# Nanobody variants against a HicA family toxin

The target was a bacterial HicA family toxin from a type II toxin-antitoxin system.

Target sequence: MPTFGAINRRDLIYYLKQLGFEGPYSGKRHQFMIKDELRLIIPNPHEGDISKSLLSKILRQAQVSKDDWEAL

Starting nanobody, numbered sequentially along the chain: EVQLVESGGGLVQPGGSLRLSCAASRFTFSEFIMYWVRQAPGKGLEWVSEIEPKTGDTKYPDSVKGRFTISRDNAKNTLYLQMNSLRPEDTAVYYCAAGPPYNDDDFVARFKYRGQGTLVTVSS

Predicted complex (target, then binder):
């Protein structure tokens, strides 16, 4: 169950699949996932977890509300 | 108004081949990454192929690699998908789509344009 906070890449991908994203697929520089018209770039795990602020930006750009995220 | 019009879909037996076309108009086709995506009944969109505008580099997921070939003709503003060795699981509505080149500053992008699709049915 995700909280609205820092998350590792594996868990991010897992929960994005629960939201209907397909992938991950290899892109030129980054992996990505696709849902409907959306193409979401998965951050490169250079330094461990994806920060809360980065997660928030990703979910906002993907039009996933905090409530929808936390209900997974 | 921008248009992407797919054609070439139809009914084909397993093991068969089809060639899809996508006629593009009213945008600078040669500057966009072009994609084929598909949607099987009751499922989300699945990426099938992409082709870079300048280099012509192609990419495929493992599910279609070796069977599908994407190509583009910038002079004719036309995108193609050659599909060989078709399987029942390839049954879907196939869409061509266009998006801007990769942007490292954003994590989410939309396909900027997508056509109405052409139905491919692979069945005995």
């Amino acid at each position: 169950m995700p909280t609205f906070g820092a998350i590792n890449r594996r868990d991010l991908i897992y929960y994005l699949k629960q939201l209907g994203f397909e992938g991950p697929y290899s892109g030129k520089r980054h992996q990505f996932m696709i849902k409907d018209e959306l193409r979401l770039i998965i951050p490169n795990p250079h330094e461990g977890d994806i920060s809360k602020s980065l997660l928030s930006k990703i979910l906002r750009q993907a039009q996933v509300s905090k409530d929808d995220w936390e209900a997974l | 108004e921008v248009q992407l019009v797919e054609s070439g879909g139809g009914l084909v037996q397993p093991g068969g081949s089809l060639r899809l076309s996508c006629a593009a108009s009213r945008f600078t086709f040669s500057e966009f990454i072009m994609y084929w995506v598909r949607q099987a009944p009751g499922k989300g969109l699945e990426w099938v192929s992409e082709i870079e505008p300048k280099t012509g580099d192609t990419k495929y997921p493992d599910s279609v690699k070796g069977r599908f070939t994407i190509s583009r003709d910038n002079a004719k503003n036309t995108l193609y998908l050659q599909m060989n060795s078709l399987r029942p699981e390839d049954t879907a509505v196939y869409y061509c789509a266009a998006g801007p080149p990769y942007n490292d500053d954003d994590f989410v992008a939309r396909f900027k344009y997508r056509g109405q699709g052409t139905l491919v049915t692979v069945s005995s």

All structures and effects on binding were computed, not measured.

## CDR3 and neighboring positions

The first candidate, Tyr102Pro in the binder's CDR3, was predicted to be deleterious. Tyr102 had hydrogen-bonded to target Arg39 and rested against it, whereas the variant could not be placed reliably. Proline lacks the hydroxyl and aromatic ring and also restricts the backbone, any of which may have mattered.

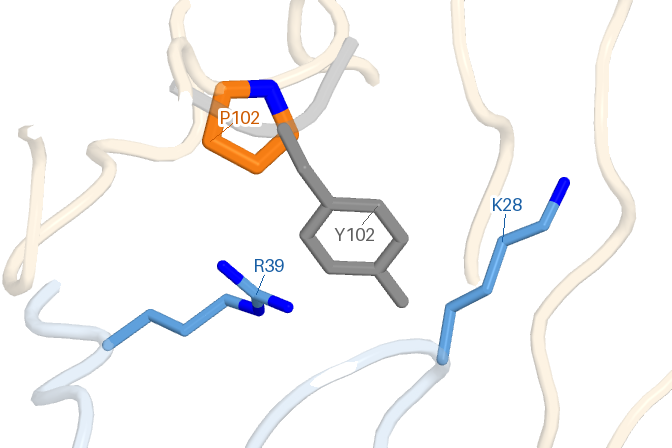
Tyr102Pro laid onto the earlier design's pose, with the old side chain gray, the new one orange, and target Lys28 and Arg39 blue. These views use one predicted model apiece and draw its polar contacts as dashes; a bond that most other predictions lack is treated as absent in the text.

Phe107Gln+Val108Lys, also made from the start, was predicted to be strongly deleterious. Binder Phe107 had lain against target Pro43, Leu54, Lys57 and Ile58, and Val108 against target Leu38, Leu40, Gln61 and Ala62. No dependable complex emerged. Polar and charged side chains probably suited this largely nonpolar surface poorly, though the two effects could not be separated.

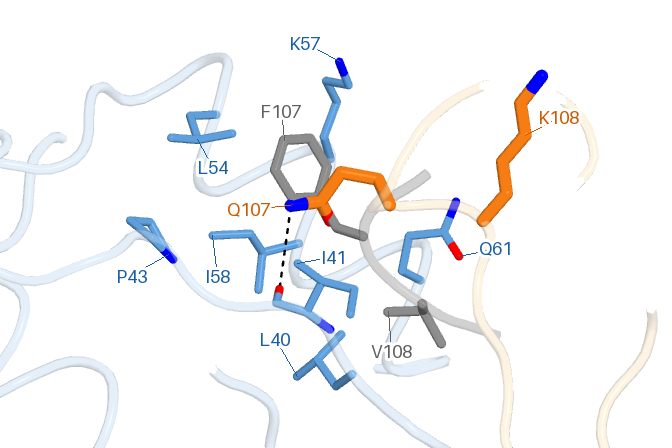
Phe107Gln+Val108Lys among target Leu40, Ile41, Pro43, Leu54, Lys57, Ile58 and Gln61.

For Lys59Tyr+Val108Leu+Phe111Tyr, the predicted effect was deleterious. In the binder, CDR2 residue Lys59 had only grazed the target loop from Ser26 to Lys28, while Phe111 had met target Glu37 through packing and a backbone hydrogen bond. The new binding geometry was uncertain. Leucine may have crowded the site of Val108, but either tyrosine could also have been responsible.

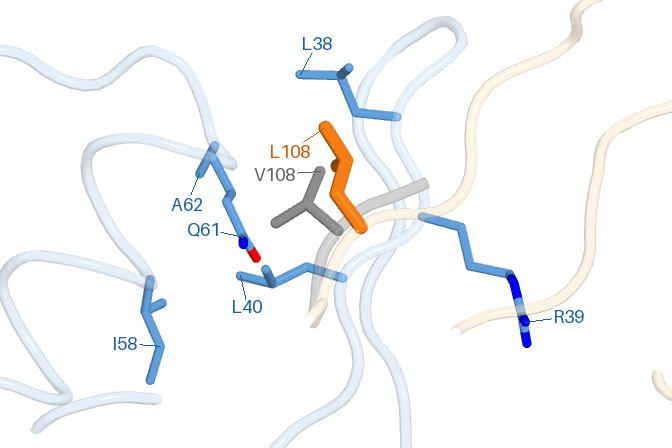
Val108Leu beside target Leu38, Leu40, Ile58, Gln61 and Ala62.

Phe107Tyr was predicted to be beneficial, and this candidate became the best design so far. Tyrosine kept the packing against target Pro43, Leu54, Lys57 and Ile58, and its backbone still hydrogen-bonded to target Ile41 and Gln61. It also gained packing against Ile41, suggesting that the slightly longer aromatic side chain filled the site more completely.

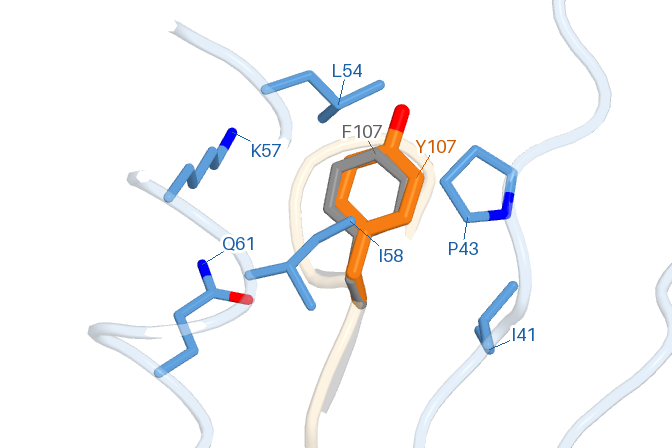
Phe107Tyr among target Ile41, Pro43, Leu54, Lys57, Ile58 and Gln61.

Added to that design, Ala109Tyr was predicted to be neutral and was not kept. The backbone pairing with target Arg39 persisted, and the new ring reached target Ile41. Elsewhere, binder Glu50 gained a salt bridge to Arg39, but binder Tyr35 lost its hydrogen bond there and Tyr102 lost its packing against Ile41. These and other shifts may have offset one another.

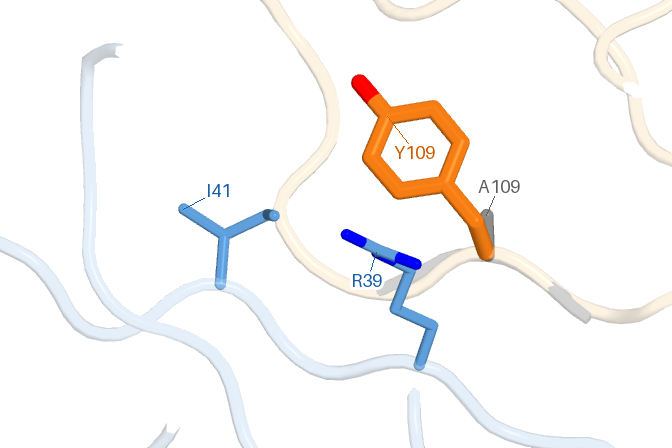
Ala109Tyr beside target Arg39 and Ile41.

The prediction for Thr55Ser+Asp106Val was neutral, leaving the best design so far unchanged. In CDR2, binder Thr55 had brushed target Lys28, and serine made no lasting contact. Valine, like the aspartate it replaced, only skimmed target Ile41 and Gln61. Both positions appeared peripheral in this design.

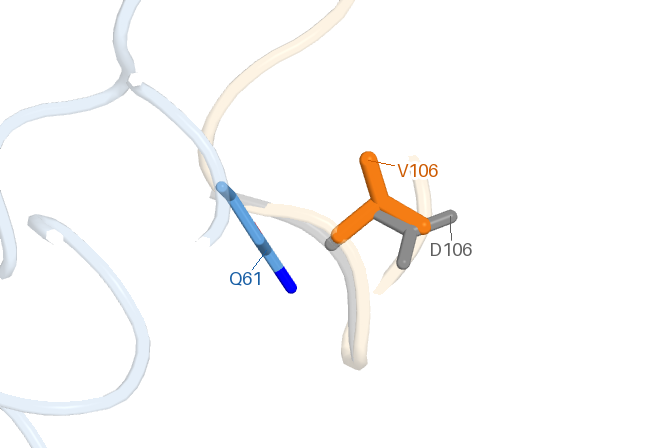
Asp106Val near target Gln61.

Arg110Leu was predicted to be strongly deleterious. Binder Arg110 had leaned on target Leu38, and with leucine the nanobody had no reliable placement. That packing alone hardly explained so large an effect. Arginine's reach and polar tip may have mattered near target Glu37 and Gln63, the latter its hydrogen-bond partner in the starting design.

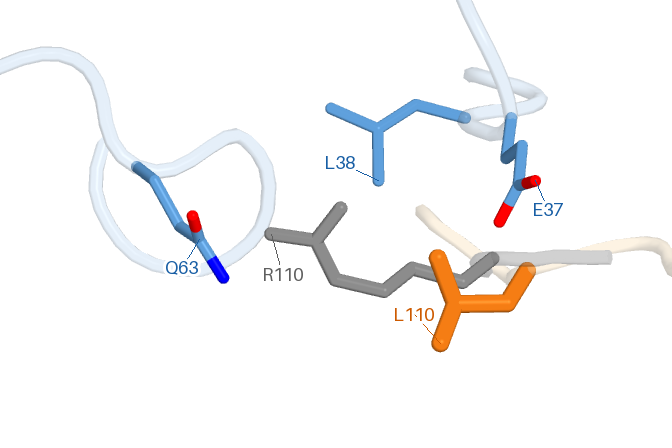
Arg110Leu beside target Glu37, Leu38 and Gln63.

The next candidate, Val108Ala, was deleterious in the prediction. Alanine retained the backbone hydrogen bond and packing with target Gln61 but lost valine's contacts with target Leu40 and Ala62. The missing methyl groups probably left this hydrophobic site underfilled.

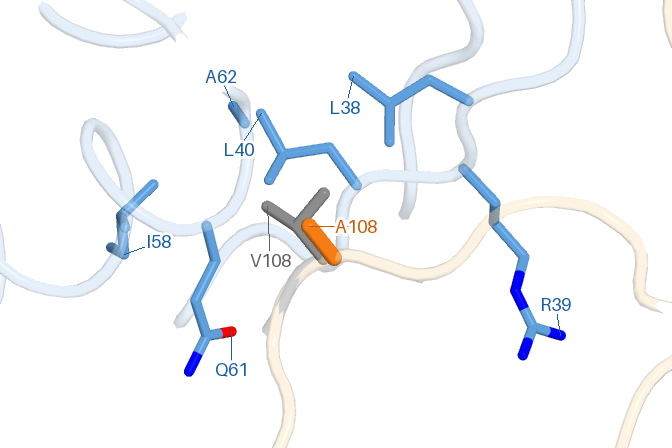
Val108Ala among target Leu38, Leu40, Ile58, Gln61 and Ala62.

Tyr35Ile+Val108Ser had a strongly deleterious predicted effect, and no trustworthy bound structure resulted. In CDR1, binder Tyr35 had packed against target Arg39 and made a hydrogen bond that isoleucine's side chain could not offer. Serine put a small polar group in valine's hydrophobic site. Either edit could have contributed.

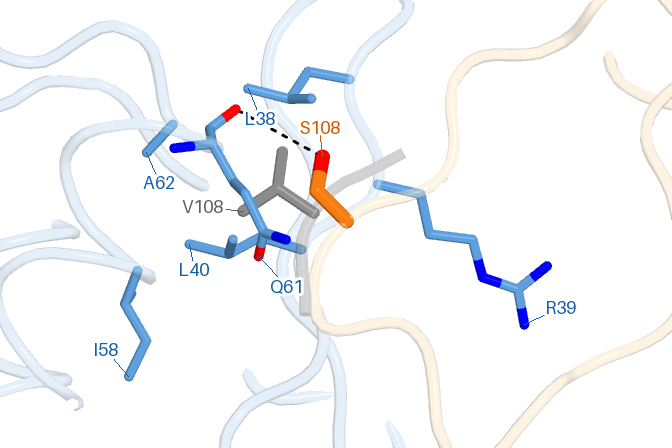
Val108Ser among target Leu38, Arg39, Leu40, Gln61 and Ala62.

## Around target Arg39

Gly99Met+Tyr102Glu+Asp105Glu was predicted to be beneficial, and all three CDR3 edits were carried forward with Tyr107. Binder Met99 lay against target Arg39, where glycine had made no stable contact. Glu102 replaced tyrosine's hydrogen bond and packing at Arg39 with a salt bridge, and binder Glu50 gained a salt bridge to the same arginine. Glu105 preserved a backbone hydrogen bond to target Lys57. Surrounding Arg39 with negative charge and nonpolar packing plausibly helped, although no edit was isolated.

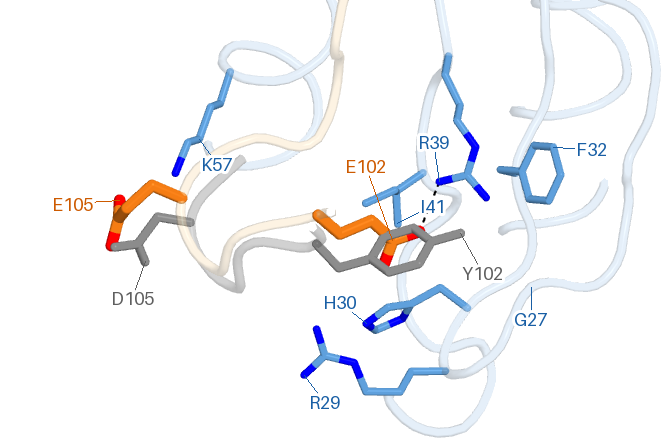
Tyr102Glu+Asp105Glu with target Arg29, Phe32, Arg39, Ile41 and Lys57.

On this background, the CDR1 edit Ile33Leu was predicted to be deleterious and was set aside. Both isomers made only glancing contact with target Arg39, so the contacts did not explain the result.

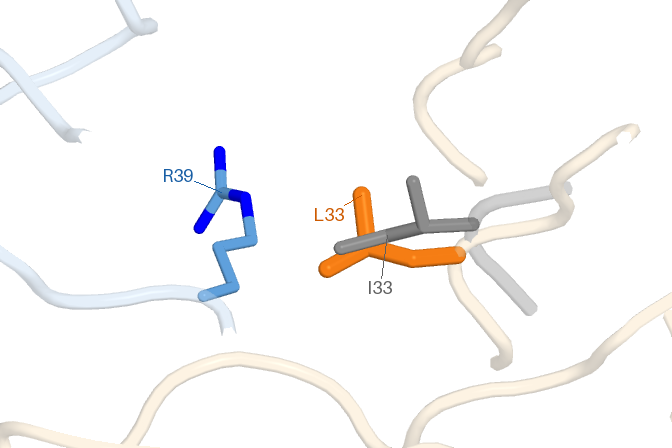
Ile33Leu near target Arg39.

Ile33Leu+Ala109Tyr was predicted to be beneficial and became the best design so far. Binder Leu33 now packed against target Arg39, while Tyr109 kept its backbone pairing with Arg39 and took over the contact with target Ile41 from binder Glu102. Binder Asp106 gained a hydrogen bond to target Gln61, although framework residues Leu45 and Arg114 lost contacts with target Glu37.

Since Ile33Leu alone had been deleterious, Tyr109 made the difference between these two candidates. Its earlier neutral result suggested that it depended on context, whether Leu33, the intervening CDR3 edits or both.

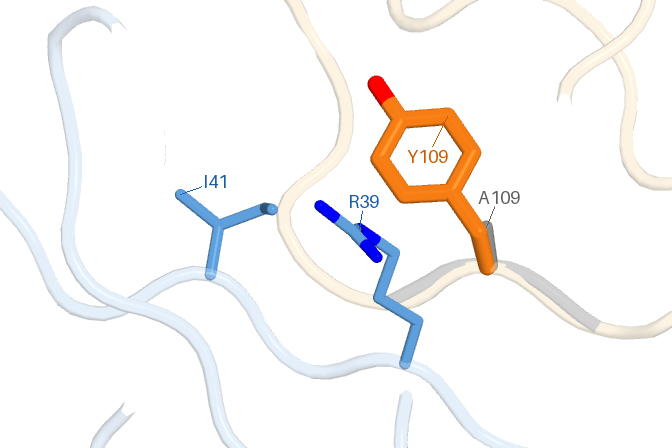
Ala109Tyr with target Arg39 and Ile41.

## Around target Gln61 and the binder's CDR1 and CDR2

The pair Glu52Asp+Asp106Tyr was predicted to be strongly deleterious. Shortening binder Glu52 removed a faint contact with target Arg39, and Tyr106 only brushed target Gln61, to which aspartate had hydrogen-bonded. Losing that bond or adding a bulky ring may have hurt. Valine had been tolerated at 106 in a design lacking the bond, but a role for Asp52 could not be excluded.

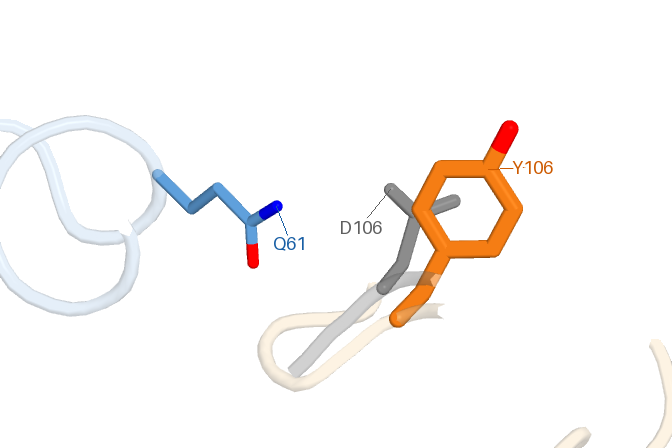
Asp106Tyr near target Gln61.

With Val108His, the predicted effect was strongly deleterious. Valine had nestled against target Leu40, Gln61 and Ala62, whereas the histidine variant had no well-defined binding mode. Its ring was probably too large and polar for the site.

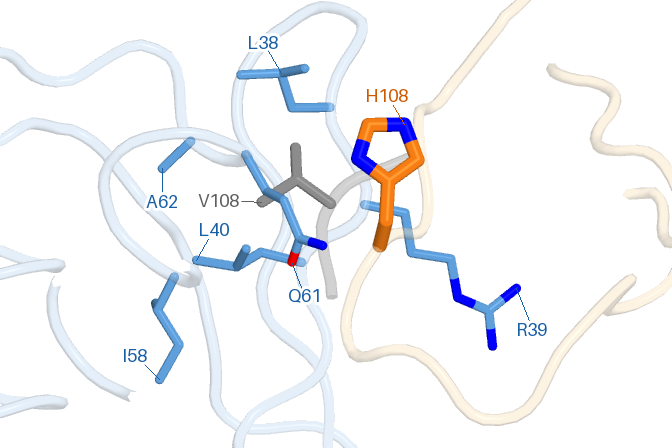
Val108His among target Leu38, Leu40, Ile58, Gln61 and Ala62.

Glu52Asp+Thr55Ser+Asp106Tyr was predicted to be strongly deleterious. Binder Asp52 and Ser55 only grazed target Lys28, and Tyr106 again lacked the hydrogen bond to target Gln61. Among other shifts, binder Leu33 lost its packing against target Arg39, and binder Lys59 lost its hydrogen bond to the backbone of target Ser26. The result again implicated Glu52Asp+Asp106Tyr without distinguishing between the two.

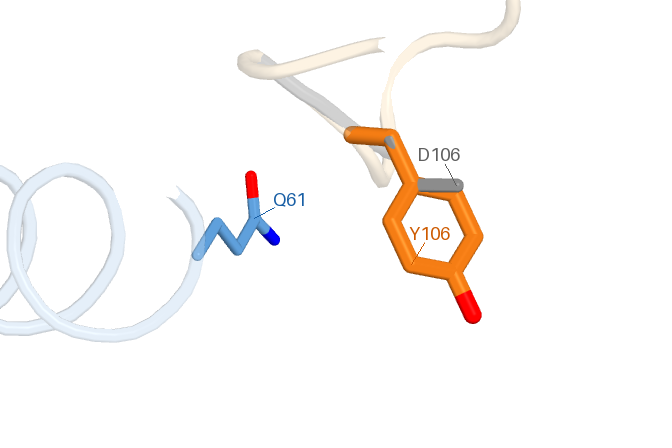
Asp106Tyr beside target Gln61.

For Tyr35Asp+Asp106Asn+Arg110Met, the prediction was strongly deleterious. Binder Asp35 formed a salt bridge with target Arg39 in place of a hydrogen bond, and Asn106 still bonded to target Gln61. Met110 stayed against target Leu38 but lost arginine's packing and hydrogen bond with target Gln63. Binder Leu33 also lost packing against Arg39, as did binder Glu50 and Lys59 against target Phe32. These losses may have outweighed the new salt bridge, though no single edit could be blamed.

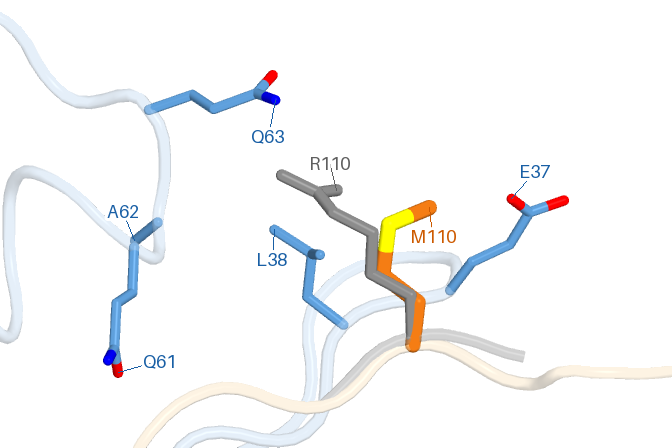
Arg110Met among target Glu37, Leu38, Gln61, Ala62 and Gln63.

## The whole interface

The best design overall carried Ile33Leu+Gly99Met+Tyr102Glu+Asp105Glu+Phe107Tyr+Ala109Tyr. Together, these edits were predicted to be strongly beneficial relative to the start, and the interface was modelled with moderate confidence.

Final sequence: EVQLVESGGGLVQPGGSLRLSCAASRFTFSEFLMYWVRQAPGKGLEWVSEIEPKTGDTKYPDSVKGRFTISRDNAKNTLYLQMNSLRPEDTAVYYCAAMPPENDEDYVYRFKYRGQGTLVTVSS

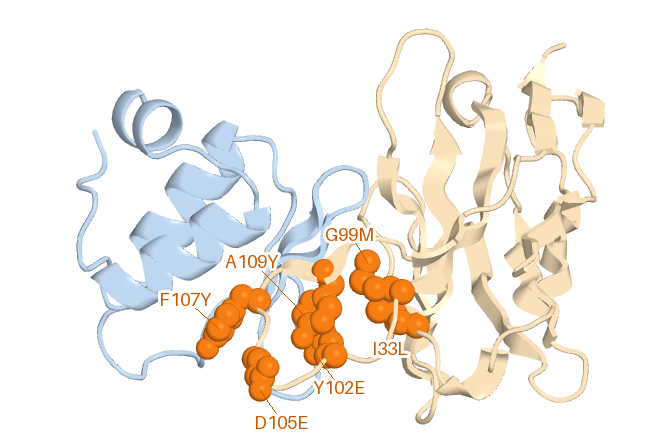
The final complex, with the target pale blue, the binder pale orange, and side chains that differ from the start as orange spheres.

The predictions favored a binder whose residues 107 to 111 ran alongside the target, pairing backbones with its Ile41, Arg39 and Glu37. Within that stretch, they favored tyrosine at 107 against the target helix, compact hydrophobic valine at 108, and arginine at 110 beside target Leu38 and Gln63. Tyrosine at 109 helped in the later design, together with Leu33.

Around target Arg39, the favored arrangement combined acidic binder residues at 50 and 102, nonpolar packing from 33 and 99, and a hydrogen bond from Tyr35. The predictions argued against proline at 102, smaller, bulkier or polar residues at 108, nonpolar replacements for Arg110, and Asp52 combined with Tyr106. Several of these preferences rested on grouped edits, so they were best supported in the combinations tried.